Side-chain changes in a minibinder designed against a phage protein

The starting design was a helical minibinder of 75 residues, modelled against a phage protein, or possibly a single domain of it.

Target sequence: MKLNKQEQTVIVGHLINNVIGLELVKQHIDPQKLEKAVALHNEMNDDMTPKQCREALISALDKTIDEFLKE

Starting binder sequence: SARRAMRKAFRAARRALKDPDADPEDVAEEFFDIAQDYLNNNDPDDEENMDVALMILLILSLTVERIRARKAAQQ

The two are predicted to dock like this:
């Protein structure tokens, strides 16, 4: 299973919005690495329209479900 | 294997969403354990293995979003 760059970008954005504030995550992430990851995500996301972001997230989710359904 | 790790993640998500008292911090700990176990047994320098770990964390992120939305609706 392989994700393209747009899929990786939208997953990282979803994590930033929902997971990065959790205490467990703060304890395990170097703040300087997080700052660089956020900046890179924002740069890559600026090249994507909202439609592209939605399509990439749906595609990533479809691949995740496909991996679950493999025998 | 990636299949086994995904099944663990989906089962953890299902349990969290059925439990009205689920705490996002406890749920996150379980998902990070699943992702870490996967990367302990599969070379993290291989991009496909990192993509599996990223998918596990996507499931976590969606689960946390849903837990928070549910708790907000109860108020």
């Amino acid at each position: 299973m392989k994700l393209n760059k747009q899929e990786q970008t939208v997953i990282v954005g979803h994590l930033i919005n929902n997971v990065i504030g959790l205490e467990l995550v703060k304890q395990h992430i170097d703040p300087q690495k997080l700052e660089k990851a956020v900046a890179l995500h924002n740069e890559m996301n600026d090249d994507m329209t909202p439609k592209q972001c939605r399509e990439a997230l749906i595609s990533a989710l479809d691949k995740t479900i496909d991996e679950f359904l493999k025998e | 294997s990636a299949r086994r790790a995904m099944r663990k993640a989906f089962r953890a998500a299902r349990r969290a969403l059925k439990d009205p008292d689920a705490d996002p911090e406890d749920v996150a700990e379980e998902f990070f354990d699943i992702a870490q176990d996967y990367l302990n047994n599969n070379d993290p320098d291989d991009e496909e293995n990192m993509d599996v770990a990223l998918m596990i964390l996507l499931i976590l992120s969606l689960t946390v979003e849903r837990i928070r939305a549910r708790k907000a609706a109860q108020q």

The binder's third helix made most of the contacts, laying L54, M55, L57, L58 and I59 against a largely nonpolar target surface that included L3, I11, L15, A60 and T64. Its first helix lay beside target E67 and F68, and its second beside target V19 and L22 through V25. All structures and binding effects described here were computed, and none was measured. At each step, a script made one or more swaps in the parent sequence, meaning the best design up to that point, and the variant was compared with that parent.

Step 1. The swap L54N replaced a leucine in the binder's third helix that rested against target L3, Q8 and I11. The variant came out far behind in the prediction and was discarded. It could not be placed on the target with confidence, so no new contacts could be assigned. Asparagine is shorter than leucine and needs hydrogen-bond partners, and it was probably a poor match for the hydrocarbon side chains of target L3 and I11.

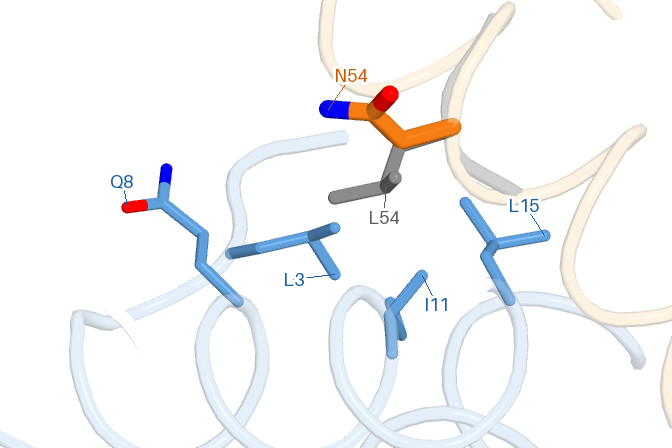
The L54N swap beside target L3, Q8, I11 and L15, with the old side chain in gray, the new one in orange and target residues in blue. These views use one predicted model apiece and draw its polar contacts as dashes; some don't hold up in repeat predictions, and the text doesn't count them.

Step 2. In the first helix, F10N exchanged a phenylalanine that lay against target T64 and F68. The result was a predicted loss, and the parent sequence was kept. The asparagine made no consistent contact with the target. Binder M6 also lost touch with target E67, and binder I59 with target T64, although binder M55 and L58 picked up contacts. The ring had probably helped to seat the first helix, covering nonpolar surface that a small amide could not.

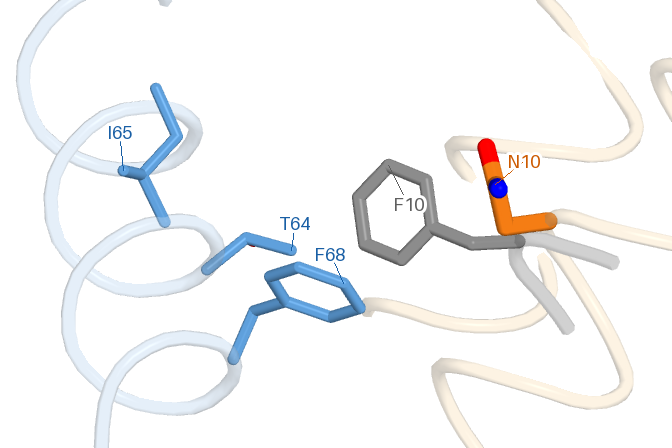
The F10N swap with target T64, I65 and F68.

Step 3. E29A shortened a glutamate in the second helix that leaned on target L24. The prediction was essentially unchanged, so the parent sequence stood. Alanine only grazed the leucine, which suggested that neither the charge nor the reach of the glutamate had contributed much.

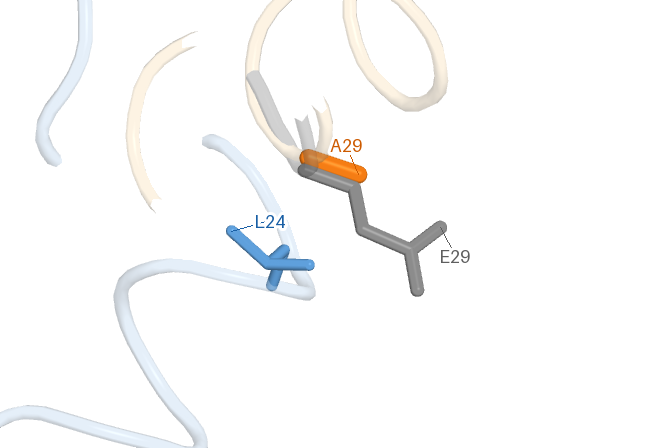
The E29A swap next to target L24.

Step 4. The same glutamate, still beside target L24, was changed by E29V. This variant finished level with the parent sequence in silico and was not adopted. Valine kept the contact with the leucine, while binder P24 met target L22 and binder E47 formed a salt bridge with target K2. With glutamate, alanine and valine performing alike, position 29 appeared to be a tolerant site.

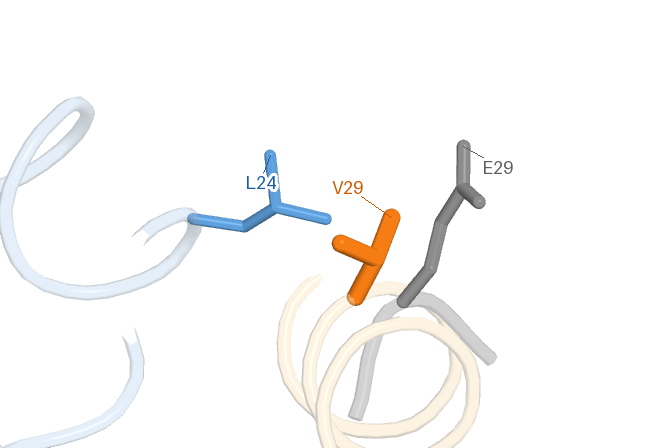
The E29V swap next to target L24.

Step 5. L58F placed an aromatic ring midway along the third helix, where leucine had touched target I11 and A60. The variant outperformed the parent sequence in silico and replaced it. Phenylalanine retained those contacts and extended to target H14, L57 and L61. Elsewhere, binder M6 reached target T64, binder E47 paired with target K2, and binder E29 slipped off target L24. The likeliest explanation was that the ring filled a mostly nonpolar pocket that leucine had only partly occupied.

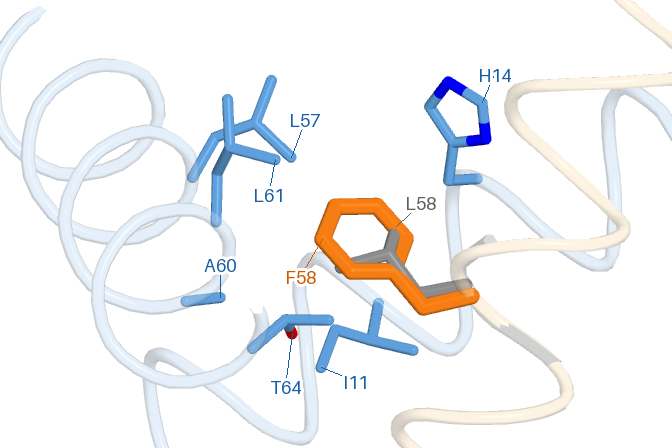
The L58F swap among target I11, H14, L57, A60, L61 and T64.

Step 6. Earlier in the third helix, D51S altered an aspartate that touched target L3 and hydrogen-bonded to its backbone and to target Q8. A predicted gain followed, and serine was carried forward. It preserved the backbone hydrogen bond and rested against target K2 and L3, but gave up the bond to Q8. Binder E47 also settled against target K2, and binder V52 against target E67. A small neutral hydroxyl may have satisfied the backbone without the cost of stripping water from a carboxylate.

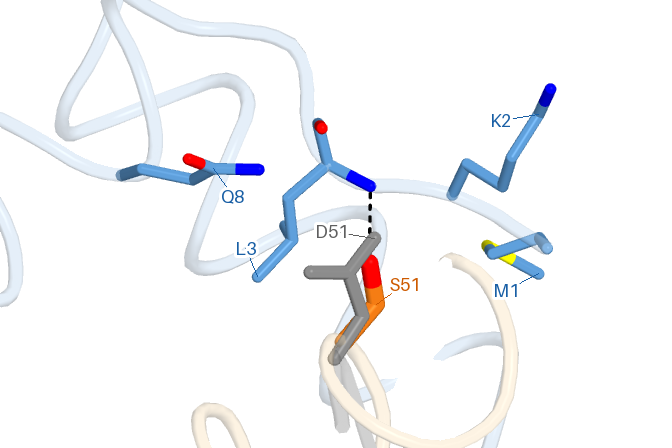
The D51S swap near target M1, K2, L3 and Q8.

Step 7. R68K exchanged one basic residue for another late in the third helix, where arginine donated a hydrogen bond to the backbone of target N18. Neither version was superior by the score, and arginine stayed. Lysine made the same bond, so a long, flexible donor of either kind seemed sufficient.

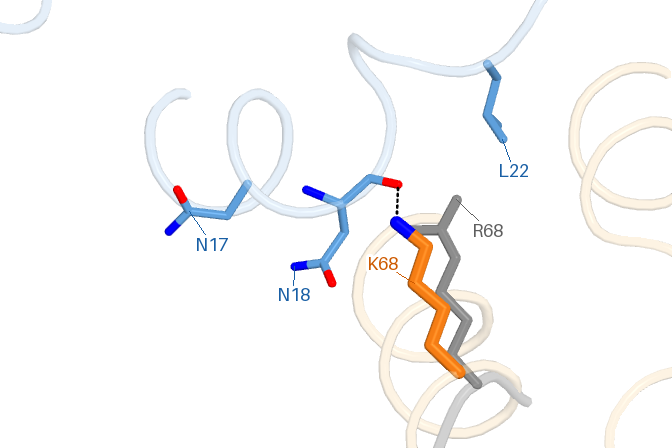
The R68K swap beside target N17, N18 and L22.

Step 8. The binder's L57, which lay against target L15 from the third helix, was shortened by L57V. The variant underperformed in silico and was set aside. Valine still touched the same target leucine, so the contacts alone did not explain the loss. Its shorter reach may have loosened the fit, and its branching near the backbone is generally less favorable in a helix.

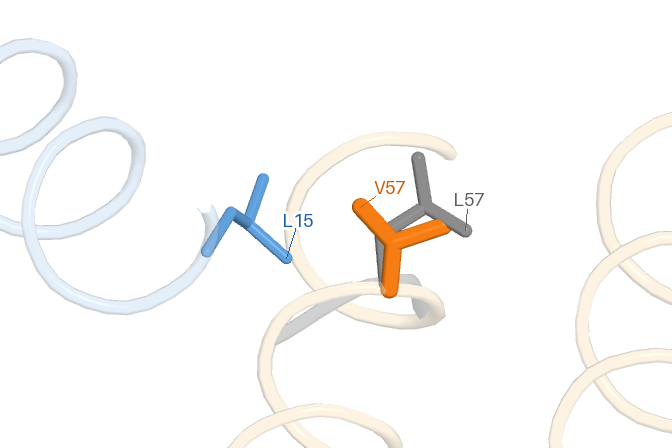
The binder's L57V swap against target L15.

Step 9. E47Y replaced a third-helix glutamate that by then lay along target K2 and formed a salt bridge with it. The predicted loss was large, and glutamate was retained. Tyrosine nevertheless touched target K2 and Q8 and hydrogen-bonded to Q8 and the backbone of target L3. These additions evidently did not compensate, perhaps because the charge pair was gone or because the bulky ring fitted awkwardly beside the target's N-terminus.

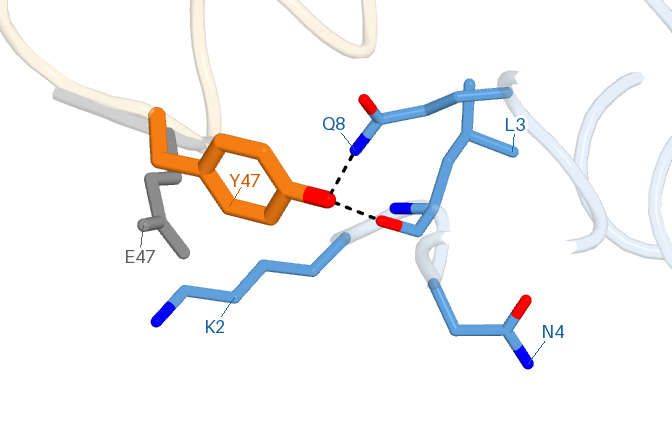
The E47Y swap with target K2, L3, N4 and Q8.

Step 10. M55L changed a third-helix methionine that stretched between target L3 on one side and target K63, T64 and E67 on the other. Leucine proved inferior by the score and was not kept. It touched only target M1 and L3, and binder V52 lost its contact with target E67. New contacts appeared elsewhere, including a hydrogen bond from binder S61 to target N18. Methionine's long, unbranched chain had probably spanned a gap that leucine could not, despite their similar size and nonpolar character.

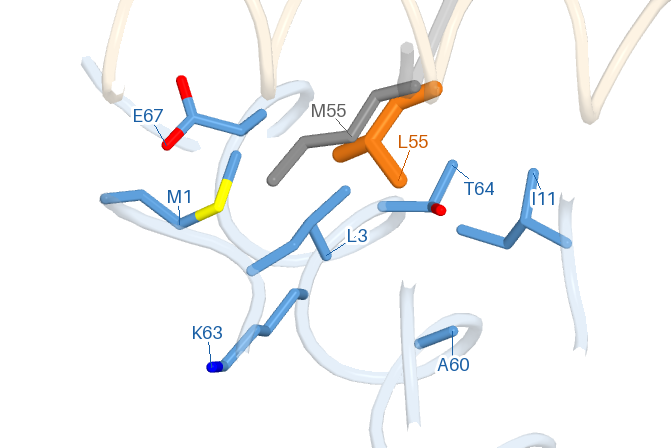
The M55L swap among target M1, L3, I11, A60, K63, T64 and E67.

Step 11. In the first helix, R7K altered an arginine lying against the ring of target F68. The prediction showed no real difference, and the parent sequence remained in place. Lysine lay against the same ring, presumably because both residues offer a hydrocarbon stem ending in a positive charge.

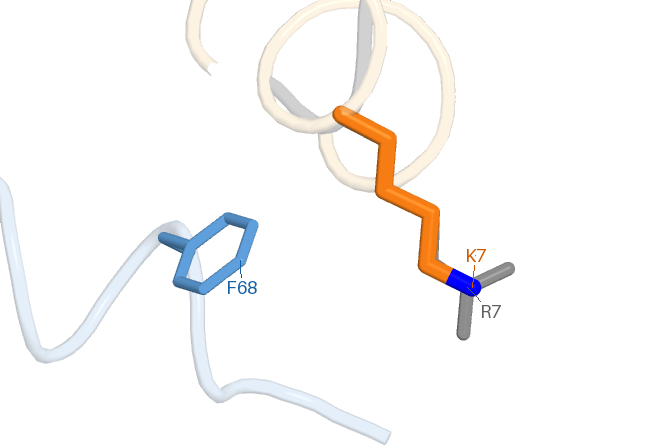
The R7K swap beside target F68.

Step 12. F58V put a small branched residue where the binder's phenylalanine contacted target I11, H14, L57, A60 and L61. It came out well behind in the prediction, a large loss, and was dropped. No reliable arrangement of the complex emerged. Valine was probably too short to fill the pocket, implying that nonpolar character alone was not enough here.

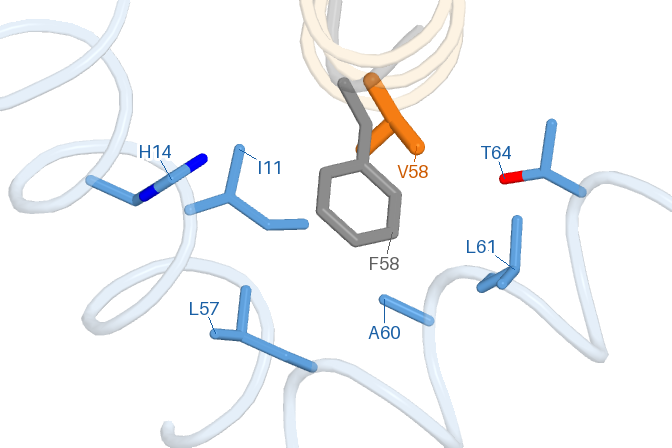
The F58V swap among target I11, H14, L57, A60, L61 and T64.

Step 13. F58L restored the original leucine in place of the ring in that same pocket, this time with serine at binder position 51. The reversal brought a predicted loss, so phenylalanine stayed. Leucine reached target I11, A60 and L61 but not target H14 or L57, and binder E65 lost a hydrogen bond to H14. The order of phenylalanine, then leucine, then valine was consistent with a pocket that rewarded fuller occupation.

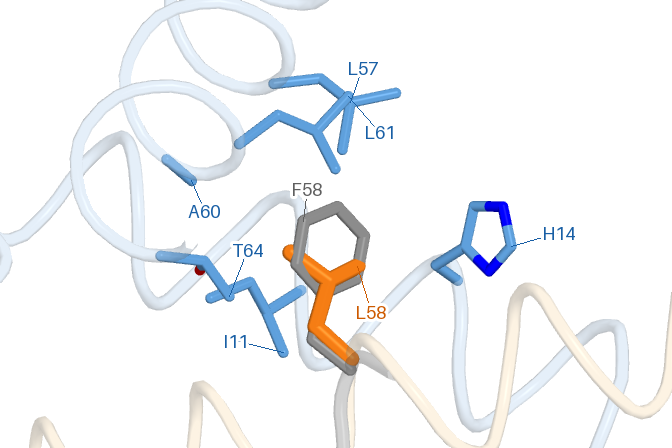
The F58L swap among target I11, H14, L57, A60, L61 and T64.

Step 14. P24I and V52I were made together. The proline, in the binder's second helix, only brushed target L22, while the valine, in the third, rested on target E67. The pair came out ahead in the prediction, and both entered the parent sequence. Binder I24 made fuller contact with target L22, and binder I52 remained against target E67. Binder S61 gained a hydrogen bond to target N18, while binder E65 moved off that residue. Added nonpolar surface at either site could have helped, but neither swap was tested alone, so the credit could not be assigned.

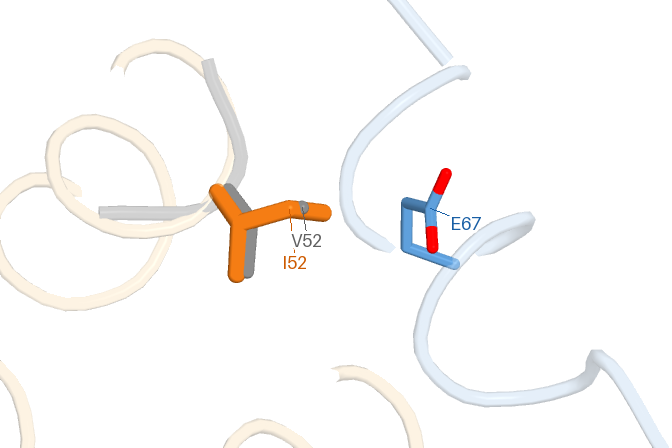
The V52I swap beside target E67.

Step 15. A2S added a hydroxyl at the start of the first helix, where alanine scarcely reached target E67. The variant was superior by the score and became the parent sequence. Serine formed a hydrogen bond with that glutamate. The gain plausibly came from giving the carboxylate a donor with very little added bulk.

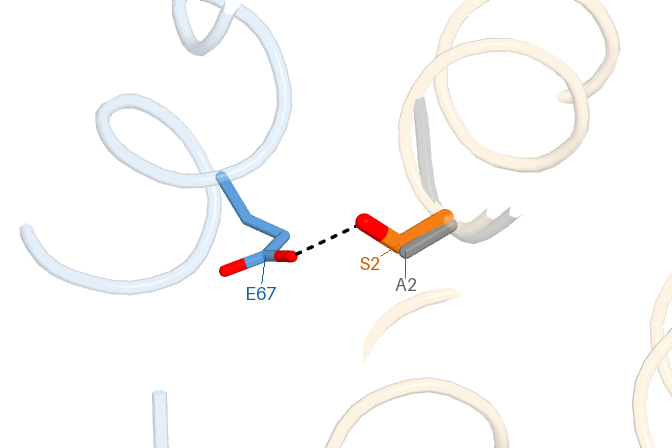
The A2S swap beside target E67.

Step 16. E48F and E65Q were combined in the third helix. Binder E48 touched target M1, hydrogen-bonded to its backbone and formed a salt bridge with target K70, though it also sat near the like charge of target E67. Binder E65 lay against target H14 and hydrogen-bonded to it. Together the swaps underperformed in silico, and neither was kept. Phenylalanine touched target M1 and E67 but lacked the glutamate's polar bonds, and binder S2 lost its bond to E67. Glutamine preserved the interactions with H14. The contact changes pointed toward position 48, although an effect of removing the charge at position 65 could not be excluded.

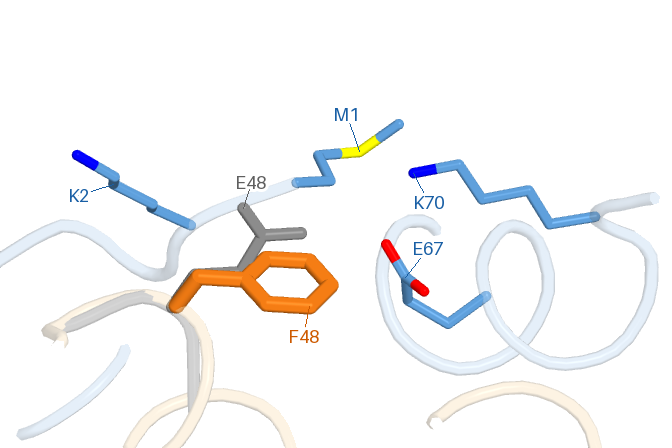
The E48F swap with target M1, K2, E67 and K70.

The best design overall was the one reached in step 15, carrying A2S, P24I, D51S, V52I and L58F. It came out far ahead of the starting design in the prediction, and its interface was modelled with confidence.

Final binder sequence: SSRRAMRKAFRAARRALKDPDADIEDVAEEFFDIAQDYLNNNDPDDEENMSIALMILFILSLTVERIRARKAAQQ

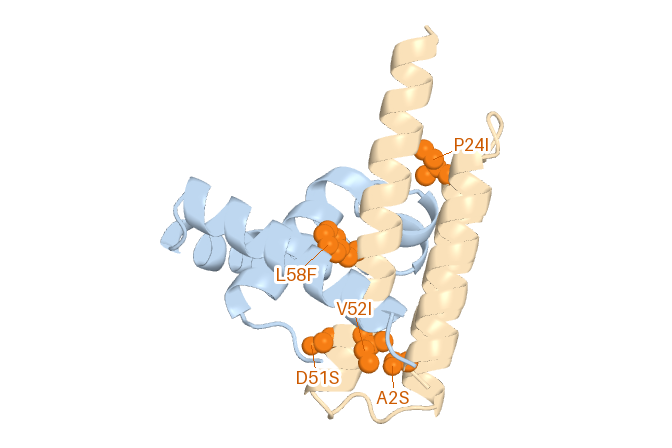
The whole final complex, with the target in pale blue, the binder in pale orange and the side chains that differ from the start as orange spheres.

For this target, the predictions favored a well-filled nonpolar interface carried by the binder's third helix. That meant phenylalanine at position 58 in the pocket lined by target I11, H14, L57, A60 and L61, leucine at 54 against target L3 and I11, leucine at 57 against target L15, and methionine at 55 reaching from target L3 to T64. From the first helix, phenylalanine at 10 suited target F68. Isoleucines at binder positions 24 and 52 were favored as a pair.

Around this core, the predictions favored serine at binder position 51 for the backbone of target L3, serine at 2 for target E67, and glutamate at 47 for target K2. Keeping the glutamates at 48 and 65 was supported only jointly. Binder positions 7 and 68 accepted arginine or lysine, and 29 tolerated both replacements tried. The changes to avoid, by the same predictions, were small polar residues at 10 or 54, smaller side chains at 57 or 58, leucine at 55, and tyrosine in place of the charge at 47.